The target is a Halobacterial output domain-containing protein from Natrialbaceae.

Target sequence: MPSTSDPSDRRYEATFDPDDDSASEAVLEAVGAAADVDPIELEPLYAVIDPDALDALCTHARRTDGNRSHSLRFSYGGFDVDVRTDGRIRVSDPSISGAVAGD

Starting nanobody, numbered sequentially along the chain: DVQLVESGGGLVQPGGSLRLSCAASGFTFSLLFMGWFRQAPGKEREFIGAINGGGEVEWYAYSEKGRFTISRDNSKNTLYLQMNSLRPEDTAVYYCAANLGGSLFSGDFEYWGQGTLVTVSS

This is the structural model for those sequences.
Amino acid sequence: MPSTSDPSDRRYEATFDPDDDSASEAVLEAVGAAADVDPIELEPLYAVIDPDALDALCTHARRTDGNRSHSLRFSYGGFDVDVRTDGRIRVSDPSISGAVAGD
Amino acid sequence: DVQLVESGGGLVQPGGSLRLSCAASGFTFSLLFMGWFRQAPGKEREFIGAINGGGEVEWYAYSEKGRFTISRDNSKNTLYLQMNSLRPEDTAVYYCAANLGGSLFSGDFEYWGQGTLVTVSS
């Protein structure tokens, strides 16, 4: 549920259901929303990370270490992306902020 | 054979920082998936994080706290772990690990270093 009343849009946050939703599709949606474009207009995700590998990594981490949230970080679409295995996605513009929050 | 040698461990006060290095040899470094693990006395080995061959993708078990950052310099065949805001519970032997076949999970790492001791004491 990405849409909330937000006084500042310095970064975009989204959620997905890690048991039912594809993490790779959620990344496309989140980055598309952050860039204000249809996800179809983004560079192919597989040019940065194998979407099937991304999905498999999130599922595996939840199965083997479900007590802790894991974070996968990469650059995509000109943004810094942090995908968490608890179903949270953070998309931030590295040119505006010198820090990408890990907490 | 892939050989991994960790360095940079030592004694540090709580709140301090330390950067560990892992020198790799015996294989094309940029093809190695690499990770960091630690083992505290009396506990099982614990996954910290990993990074793919090109360094484009980082994976962390502790990312929500933001204290540890993994990186690599392929021109120097070296993997790094930057540790900030250290606490006594971070005291452990830290291990570098590598995999030729490209999995980010602990069960798939084939090569291991001998470890470097980090002690965080007040």
């Amino acid at each position: 549920m990405p849409s909330t009343s937000d006084p500042s849009d310095r970064r975009y946050e989204a959620t997905f259901d890690p048991d039912d939703d594809s993490a790779s599709e959620a990344v496309l949606e989140a980055v598309g929303a952050a860039a204000d474009v249809d996800p179809i207009e983004l560079e192919p995700l597989y040019a940065v990370i194998d979407p099937d590998a991304l999905d498999a990594l999130c599922t595996h981490a939840r199965r083997t270490d479900g007590n802790r949230s894991h974070s996968l970080r990469f650059s995509y679409g000109g943004f810094d992306v942090d995908v968490r295995t608890d179903g949270r996605i953070r998309v931030s513009d590295p040119s505006i902020s010198g820090a990408v929050a890990g907490d | 054979d892939v050989q991994l040698v960790e360095s940079g461990g030592g004694l540090v006060q709580p709140g301090g920082s330390l950067r560990l290095s892992c020198a790799a040899s015996g294989f094309t470094f940029s093809l190695l998936f690499m990770g960091w693990f630690r083992q505290a006395p009396g506990k099982e080995r614990e996954f910290i994080g990993a990074i793919n061959g090109g360094g484009e993708v980082e994976w962390y078990a502790y990312s929500e706290k933001g204290r540890f950052t993994i990186s690599r310099d392929n021109s120097k065949n070296t993997l790094y772990l930057q540790m900030n805001s250290l606490r006594p519970e971070d005291t452990a032997v830290y291990y570098c690990a590598a995999n030729l076949g490209g999995s980010l999970f602990s069960g798939d790492f084939e090569y291991w270093g001998q470890g470097t001791l980090v002690t965080v004491s007040s």

All structures and binding effects described here are computed predictions, not measurements.

## Trial 1: Phe105Gln

Phe105, in the binder's CDR3 loop, rests against target helix residues Leu57 and His60. With glutamine in its place, the design is far less likely to bind, by the model. No reliable bound arrangement emerges, perhaps because a polar amide covers leucine poorly compared with an aromatic ring. The starting design remains the parent sequence.

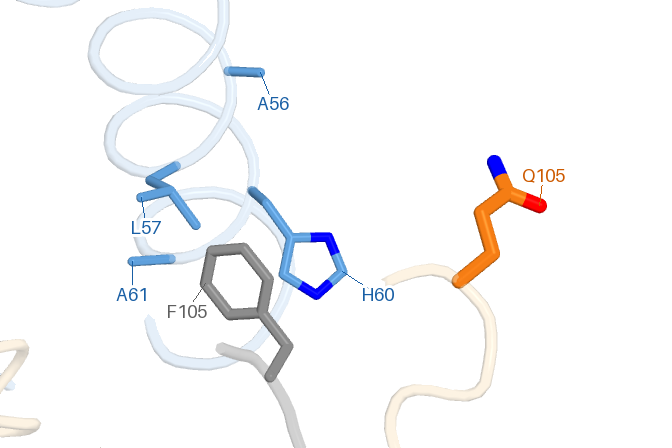
Phe105Gln overlaid on the parent's pose near target Leu57 and His60, with the old side chain gray, the new one orange and target residues blue. In every panel, a dashed line is a polar contact in that particular model; some don't hold up in repeat predictions, and the text doesn't count them.

## Trial 2: Trp59Val

The binder's Trp59, in CDR2, contacts target Leu57, His70, Leu72 and Thr85, and hydrogen bonds to His70. The calculation strongly disfavors replacing it with valine and cannot place the variant with confidence. Valine is hydrophobic, but it is probably too small to span this patch, and its side chain cannot hydrogen bond.

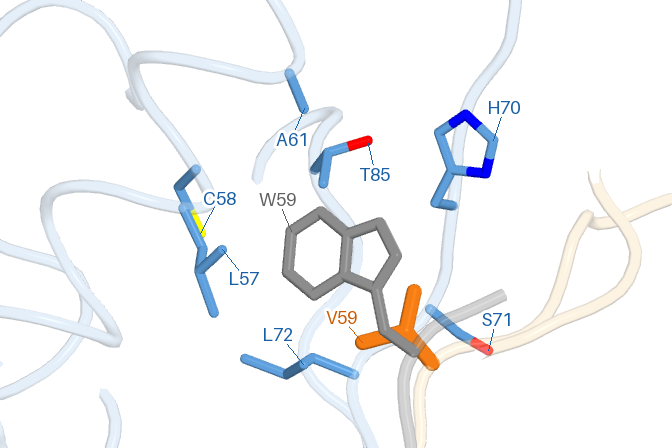
Trp59Val among target Leu57, His70, Leu72 and Thr85.

## Trial 3: Glu58Gln

Glu58 of the binder's CDR2 makes a backbone-to-backbone hydrogen bond with Arg73, in a target strand. The glutamine variant underperforms in silico, and its position on the target is uncertain. Glutamine keeps nearly the same shape but lacks the charge, so attraction to the positive arginine may matter, although the parent shows no salt bridge here.

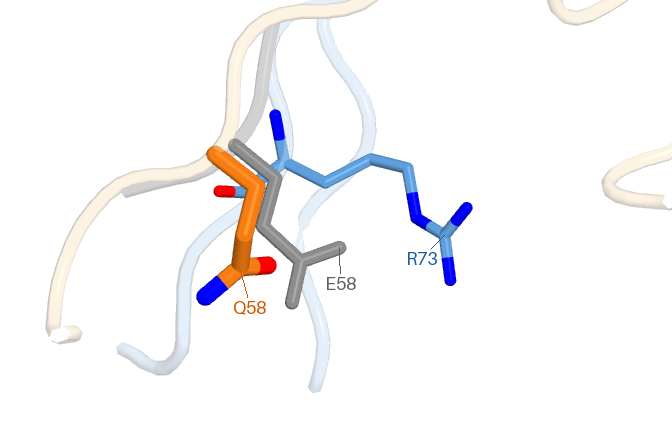
Glu58Gln beside target Arg73.

## Trial 4: Glu58Val

Valine now replaces the same glutamate opposite target Arg73. This is expected to hurt badly, and no dependable complex is predicted. Valine generally suits strands and can still make backbone hydrogen bonds, which suggests that glutamate's length and polarity contribute something beyond the backbone pairing.

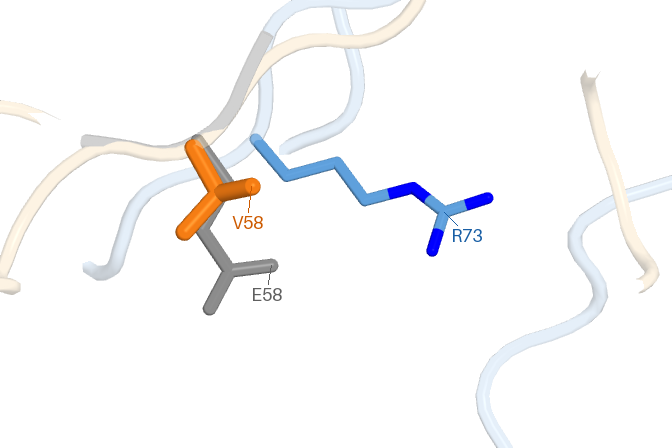
Glu58Val laid onto the parent's pose, next to target Arg73.

## Trial 5: Trp59Leu

Leucine takes the place of the binder's Trp59, which lies across target Leu57, His70, Leu72 and Thr85. The variant is disfavored by the calculation and has no well-defined pose. The penalty is smaller than with valine, consistent with a longer hydrophobic side chain making up for only part of the indole ring.

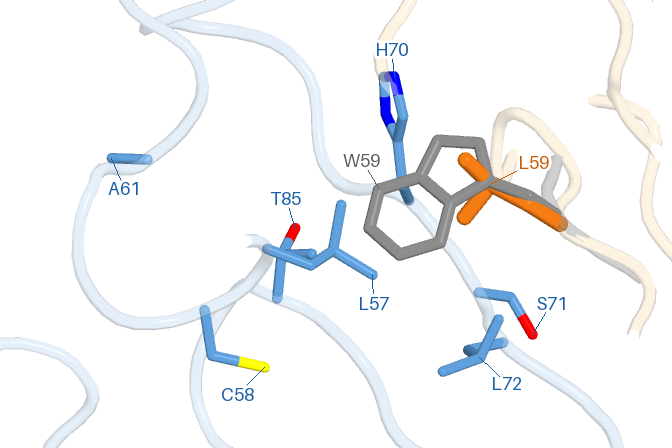
Trp59Leu with target Leu57, His70, Leu72 and Thr85 around it.

## Trial 6: Leu104Phe

Leu104 in the binder's CDR3 only grazes target Leu57 and Leu72. With phenylalanine here, the design outperforms the parent in silico. The ring settles against target Leu57, and this fuller hydrophobic contact may account for the gain in this particular sequence. The variant becomes the parent sequence.

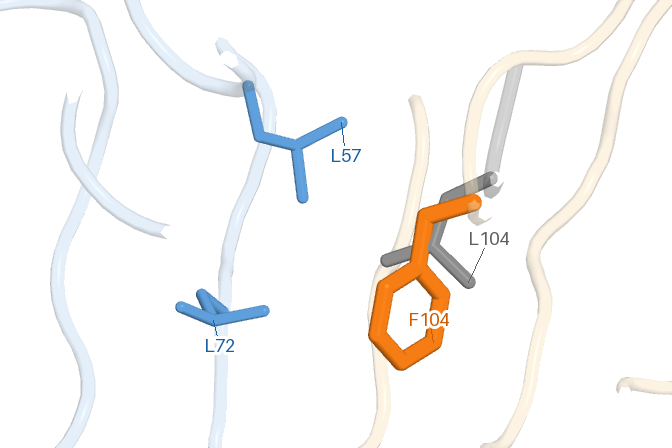
Leu104Phe near target Leu57 and Leu72.

## Trial 7: Phe104Tyr and Phe105Ile

Two neighboring binder rings change: Phe104, which contacts target Leu57, becomes tyrosine, and Phe105, which contacts Leu57 and His60, becomes isoleucine. By the model, this variant is less likely to bind. Its contacts cannot be assigned reliably. An added hydroxyl beside a nonpolar surface or the loss of a flat ring could be responsible, and the trial does not separate them.

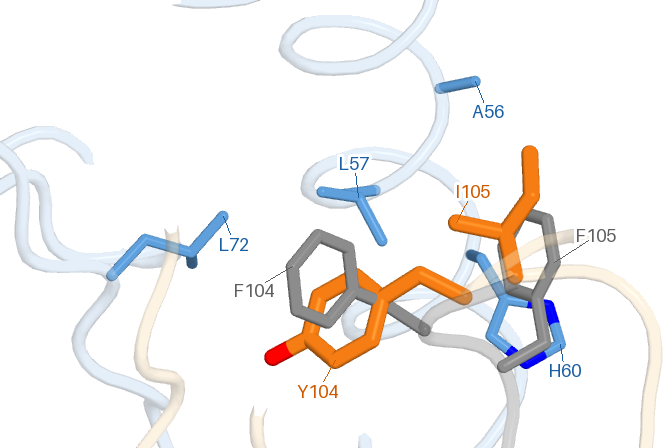
Phe104Tyr and Phe105Ile beside target Ala56, Leu57, His60 and Leu72.

## Trial 8: Glu58Leu and Trp59Ile

Leucine replaces the binder's Glu58, the backbone partner of target Arg73. Isoleucine replaces Trp59, which in this parent touches target Leu57, Ala61, His70, Ser71, Leu72 and Thr85. The pair is heavily disfavored by the calculation, leaving no convincing complex. Single replacements at each position have already fared poorly, so both the lost charge and the lost ring may contribute.

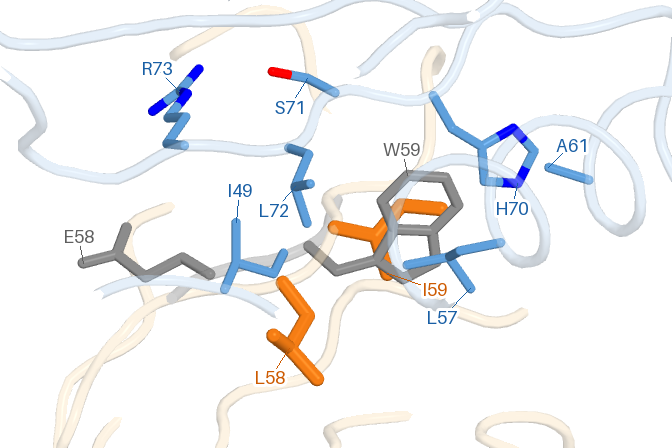
Glu58Leu and Trp59Ile overlaid on the parent's pose near target Leu57, His70, Leu72 and Arg73.

## Trial 9: Glu56Asn and Phe105Met

The binder's Glu56, in CDR2, lightly brushes target Arg73, Phe74 and Ser75. It becomes asparagine, while Phe105, against target Leu57 and His60, becomes methionine. The variant performs about as well as the parent in silico and is not carried forward.

Asn56 skims target Val48, Arg73 and Phe74, and Met105 leans on target Ala56. The binder's Tyr62 gains contacts with target Ser69 and Arg84, including a backbone hydrogen bond to Ser69, while Trp59 loses target Ala61 and Thr85. These gains and losses may roughly cancel.

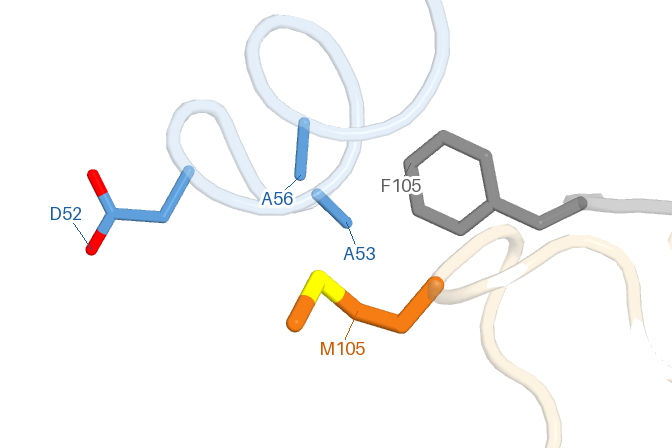
Phe105Met near target Asp52, Ala53 and Ala56, with the parent binder laid onto the new pose.

## Trial 10: Val57Asp

Val57, in the binder's CDR2, nestles against target Ile49 and Leu72. Aspartate here makes binding far less likely, by the model, and no trustworthy pose is found. The likely reason is that a carboxylate pressed against hydrophobic side chains must shed water without gaining a polar partner.

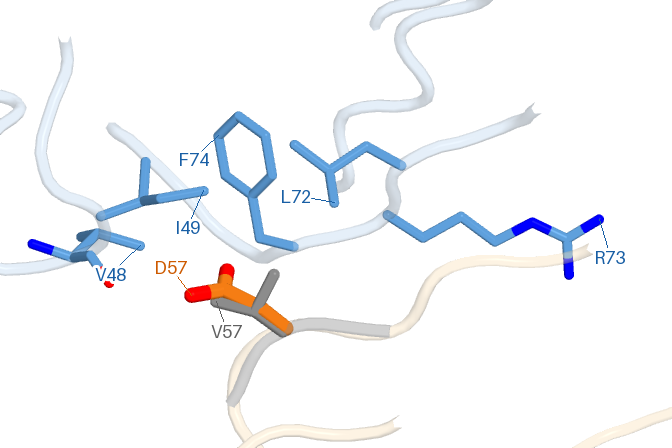
Val57Asp superimposed on the parent's pose, among target Ile49, Leu72 and Phe74.

## Trial 11: Glu56Asn and Phe104Leu

Asparagine again replaces the binder's Glu56, at the fringe of target Arg73, Phe74 and Ser75, and Phe104, on target Leu57, returns to leucine. The calculation has no clear preference, so the parent sequence stays. Asn56 lightly touches the same target residues plus Val48, and Leu104 only just reaches Leu57. Since leucine was the poorer option in trial 6, asparagine may be offsetting that cost.

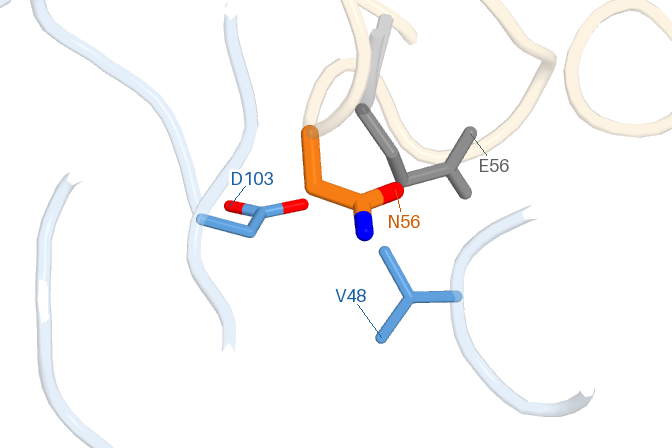
Glu56Asn with target Val48 and Asp103.

## Trial 12: Glu56Asn and Glu58Leu

The binder's Glu56, in loose contact with target Arg73 to Ser75, becomes asparagine, and Glu58, backbone-bonded to Arg73, becomes leucine. This combination underperforms by a wide margin in silico and cannot be positioned reliably. Glu58Leu is the likelier cause, because Glu56Asn is tolerated in two other pairings, but leucine is not tested alone.

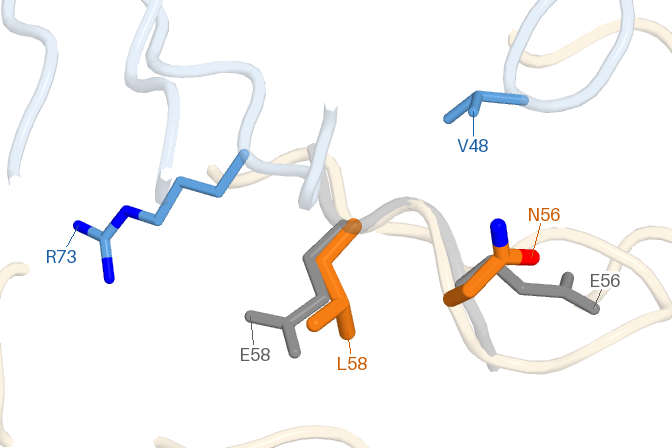
Glu56Asn and Glu58Leu near target Val48 and Arg73.

## Trial 13: Phe33Ser and Glu56Asn

Phe33, in the binder's CDR1, has no consistent contact with the target. It becomes serine, and Glu56, which brushes target Arg73, Phe74 and Ser75, becomes asparagine. Together these replacements are expected to help, and both enter the parent sequence.

Ser33 has no steady target partner either, and Asn56 adds only a light touch on target Val48, so the contacts do not explain the gain. A smaller residue at position 33 might let the binder's loops settle differently.

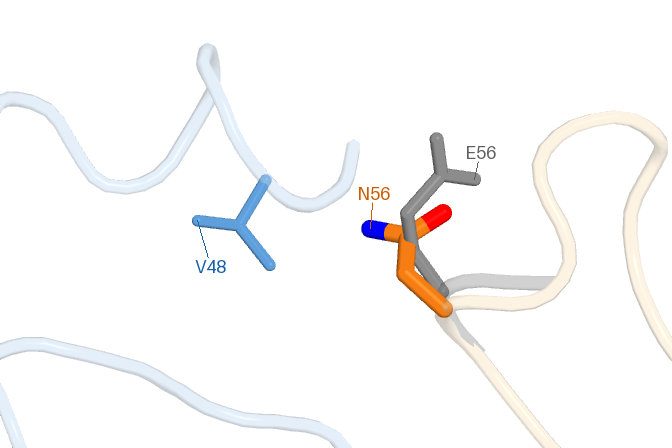
Glu56Asn next to target Val48.

## Trial 14: Val57Ala

The binder's Val57, seated against target Ile49 and Leu72, is trimmed to alanine. The calculation strongly disfavors this replacement. Ala57 makes only glancing contact with target Ile49, Arg73 and Phe74 and no longer reaches Leu72. Taken with the aspartate result, this suggests that the site needs both nonpolar character and enough bulk to fill it.

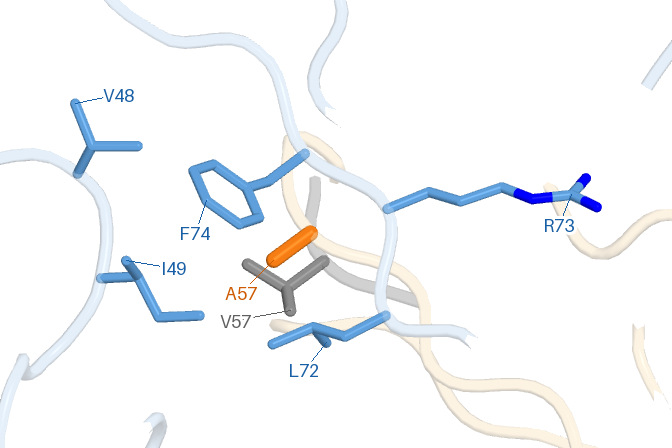
Val57Ala among target Ile49, Leu72, Arg73 and Phe74.

## Trial 15: Glu58Trp

Tryptophan replaces the binder's Glu58, whose backbone pairs with target Arg73. The model finds the variant much less likely to bind and settles on no clear arrangement. Aromatic rings can stack against arginine, but here that possibility apparently does not make up for losing a flexible, acidic side chain.

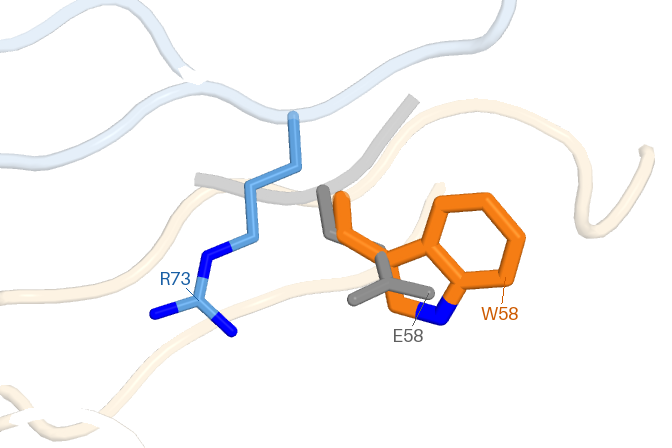
Glu58Trp alongside target Arg73.

## Trial 16: Glu58Asp and Phe104Val

The binder's Glu58, opposite target Arg73, shortens to aspartate, while Phe104, now resting on target Leu57 and Leu72, becomes valine. These replacements are expected to hurt severely, and the bound geometry is unresolved. Keeping the negative charge is not enough in this pairing. Aspartate may be too short, valine may fail to reach the target leucines, or both.

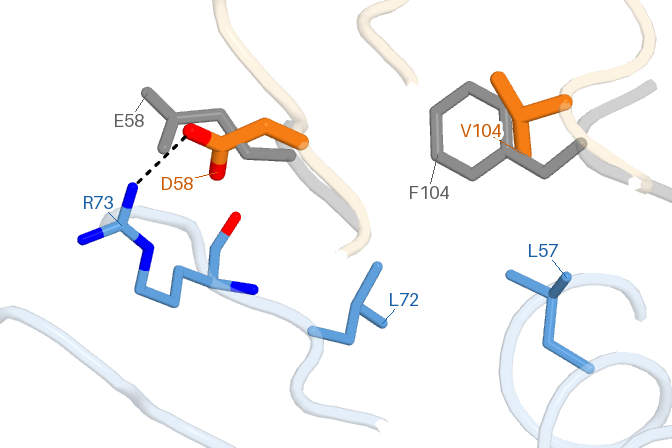
Glu58Asp and Phe104Val with target Leu57, Leu72 and Arg73.

## Trial 17: Asn56Ile

The binder's Asn56 makes faint contacts with target Val48, Arg73, Phe74 and Ser75. With isoleucine there, the design greatly underperforms in silico and lacks a credible pose. Such light contacts hardly explain so large an effect. The position may need a polar side chain, or a backbone shape that branched isoleucine adopts poorly.

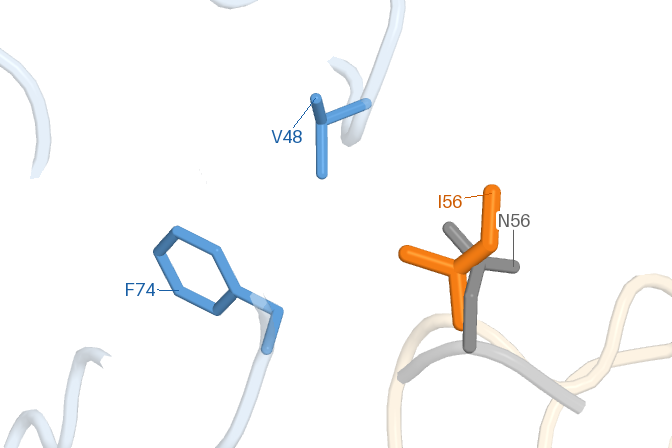
Asn56Ile laid onto the parent's pose near target Val48 and Phe74.

## Trial 18: Phe104Leu

The binder's Phe104, against target Leu57 and Leu72, returns to leucine, this time with Ser33 and Asn56 both present. The calculation favors the variant, which becomes the parent sequence.

Leu104 sits against target Leu57, and the binder's framework residue Ser63 gains a hydrogen bond to target Ser69 and contact with Ser71. The smaller side chain may allow the binder to seat itself differently. The preference is the reverse of that in trial 6, so the better residue here appears to depend on the rest of the binder.

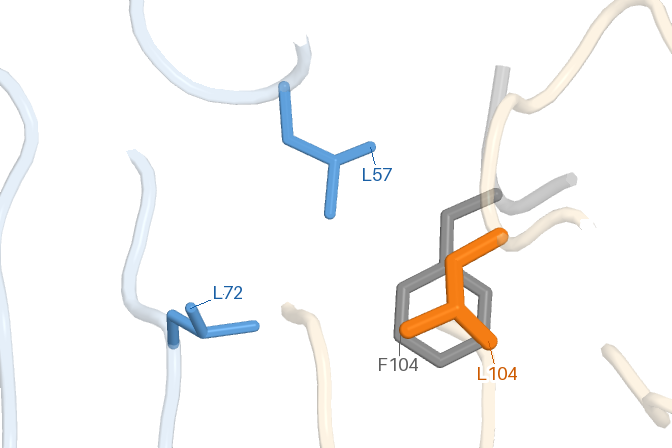
Phe104Leu beside target Leu57 and Leu72.

## Trial 19: Asn56Trp

Tryptophan replaces the binder's Asn56, which still skims target Val48, Arg73, Phe74 and Ser75. By the model, binding becomes far less likely. Trp56 presses against target Val48 and hydrogen bonds to its backbone, but the binder's Ser63 loses its hydrogen bond to target Ser69. Fitting in a bulky, largely nonpolar ring may shift the binder, so that a local gain comes at a greater cost elsewhere.

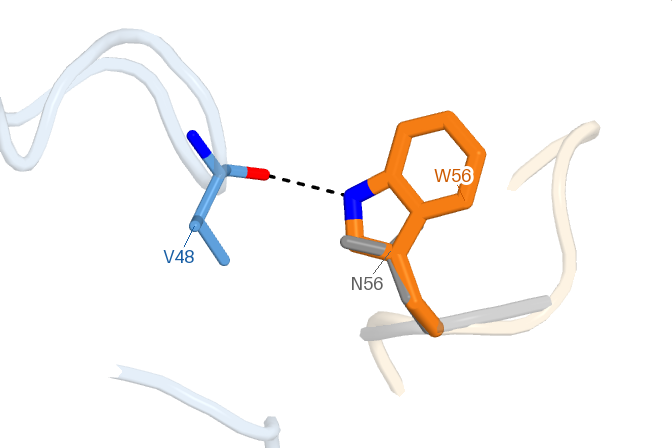
Asn56Trp next to target Val48.

## The best design and what the target favors

The best design overall comes from trial 18: DVQLVESGGGLVQPGGSLRLSCAASGFTFSLLSMGWFRQAPGKEREFIGAINGGGNVEWYAYSEKGRFTISRDNSKNTLYLQMNSLRPEDTAVYYCAANLGGSLFSGDFEYWGQGTLVTVSS

It differs from the start only by Phe33Ser and Glu56Asn, yet far outperforms it in silico, with an interface predicted at moderate confidence. Only Ser33 separates it from the trial 11 variant, which points to a contribution from a residue with no steady target contact.

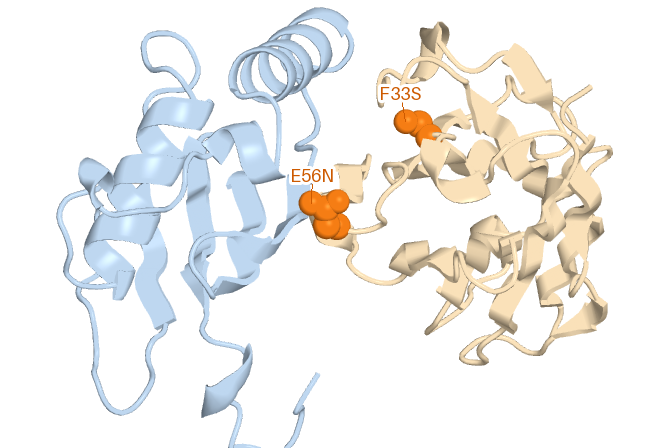
The whole final complex, with the target pale blue, the binder pale orange and the side chains changed by Phe33Ser and Glu56Asn as orange spheres.

The predictions favor a binder that runs CDR2 and the following framework along target residues Ser69 to Arg73. The binder's Glu58, Tyr60 and Ser63 make backbone hydrogen bonds with target Arg73, Ser71 and Ser69, respectively. Within this stretch, the calculation prefers a hydrophobic side chain of valine's bulk at position 57, against target Ile49 and Leu72, glutamate at 58, and the broad ring of tryptophan at 59, reaching target Leu57, His70 and Leu72.

In CDR3, the predictions favor hydrophobic cover for the target helix around Leu57. Phenylalanine suits position 105, with methionine tolerated in one pairing. Position 104 takes leucine or phenylalanine, with leucine preferred alongside the small, polar Ser33 and Asn56.

The changes expected to hurt are a charge or a smaller side chain at binder position 57, replacing Glu58, shrinking Trp59, a polar amide at 105, and a bulky hydrophobic residue at 56, even one that adds contacts.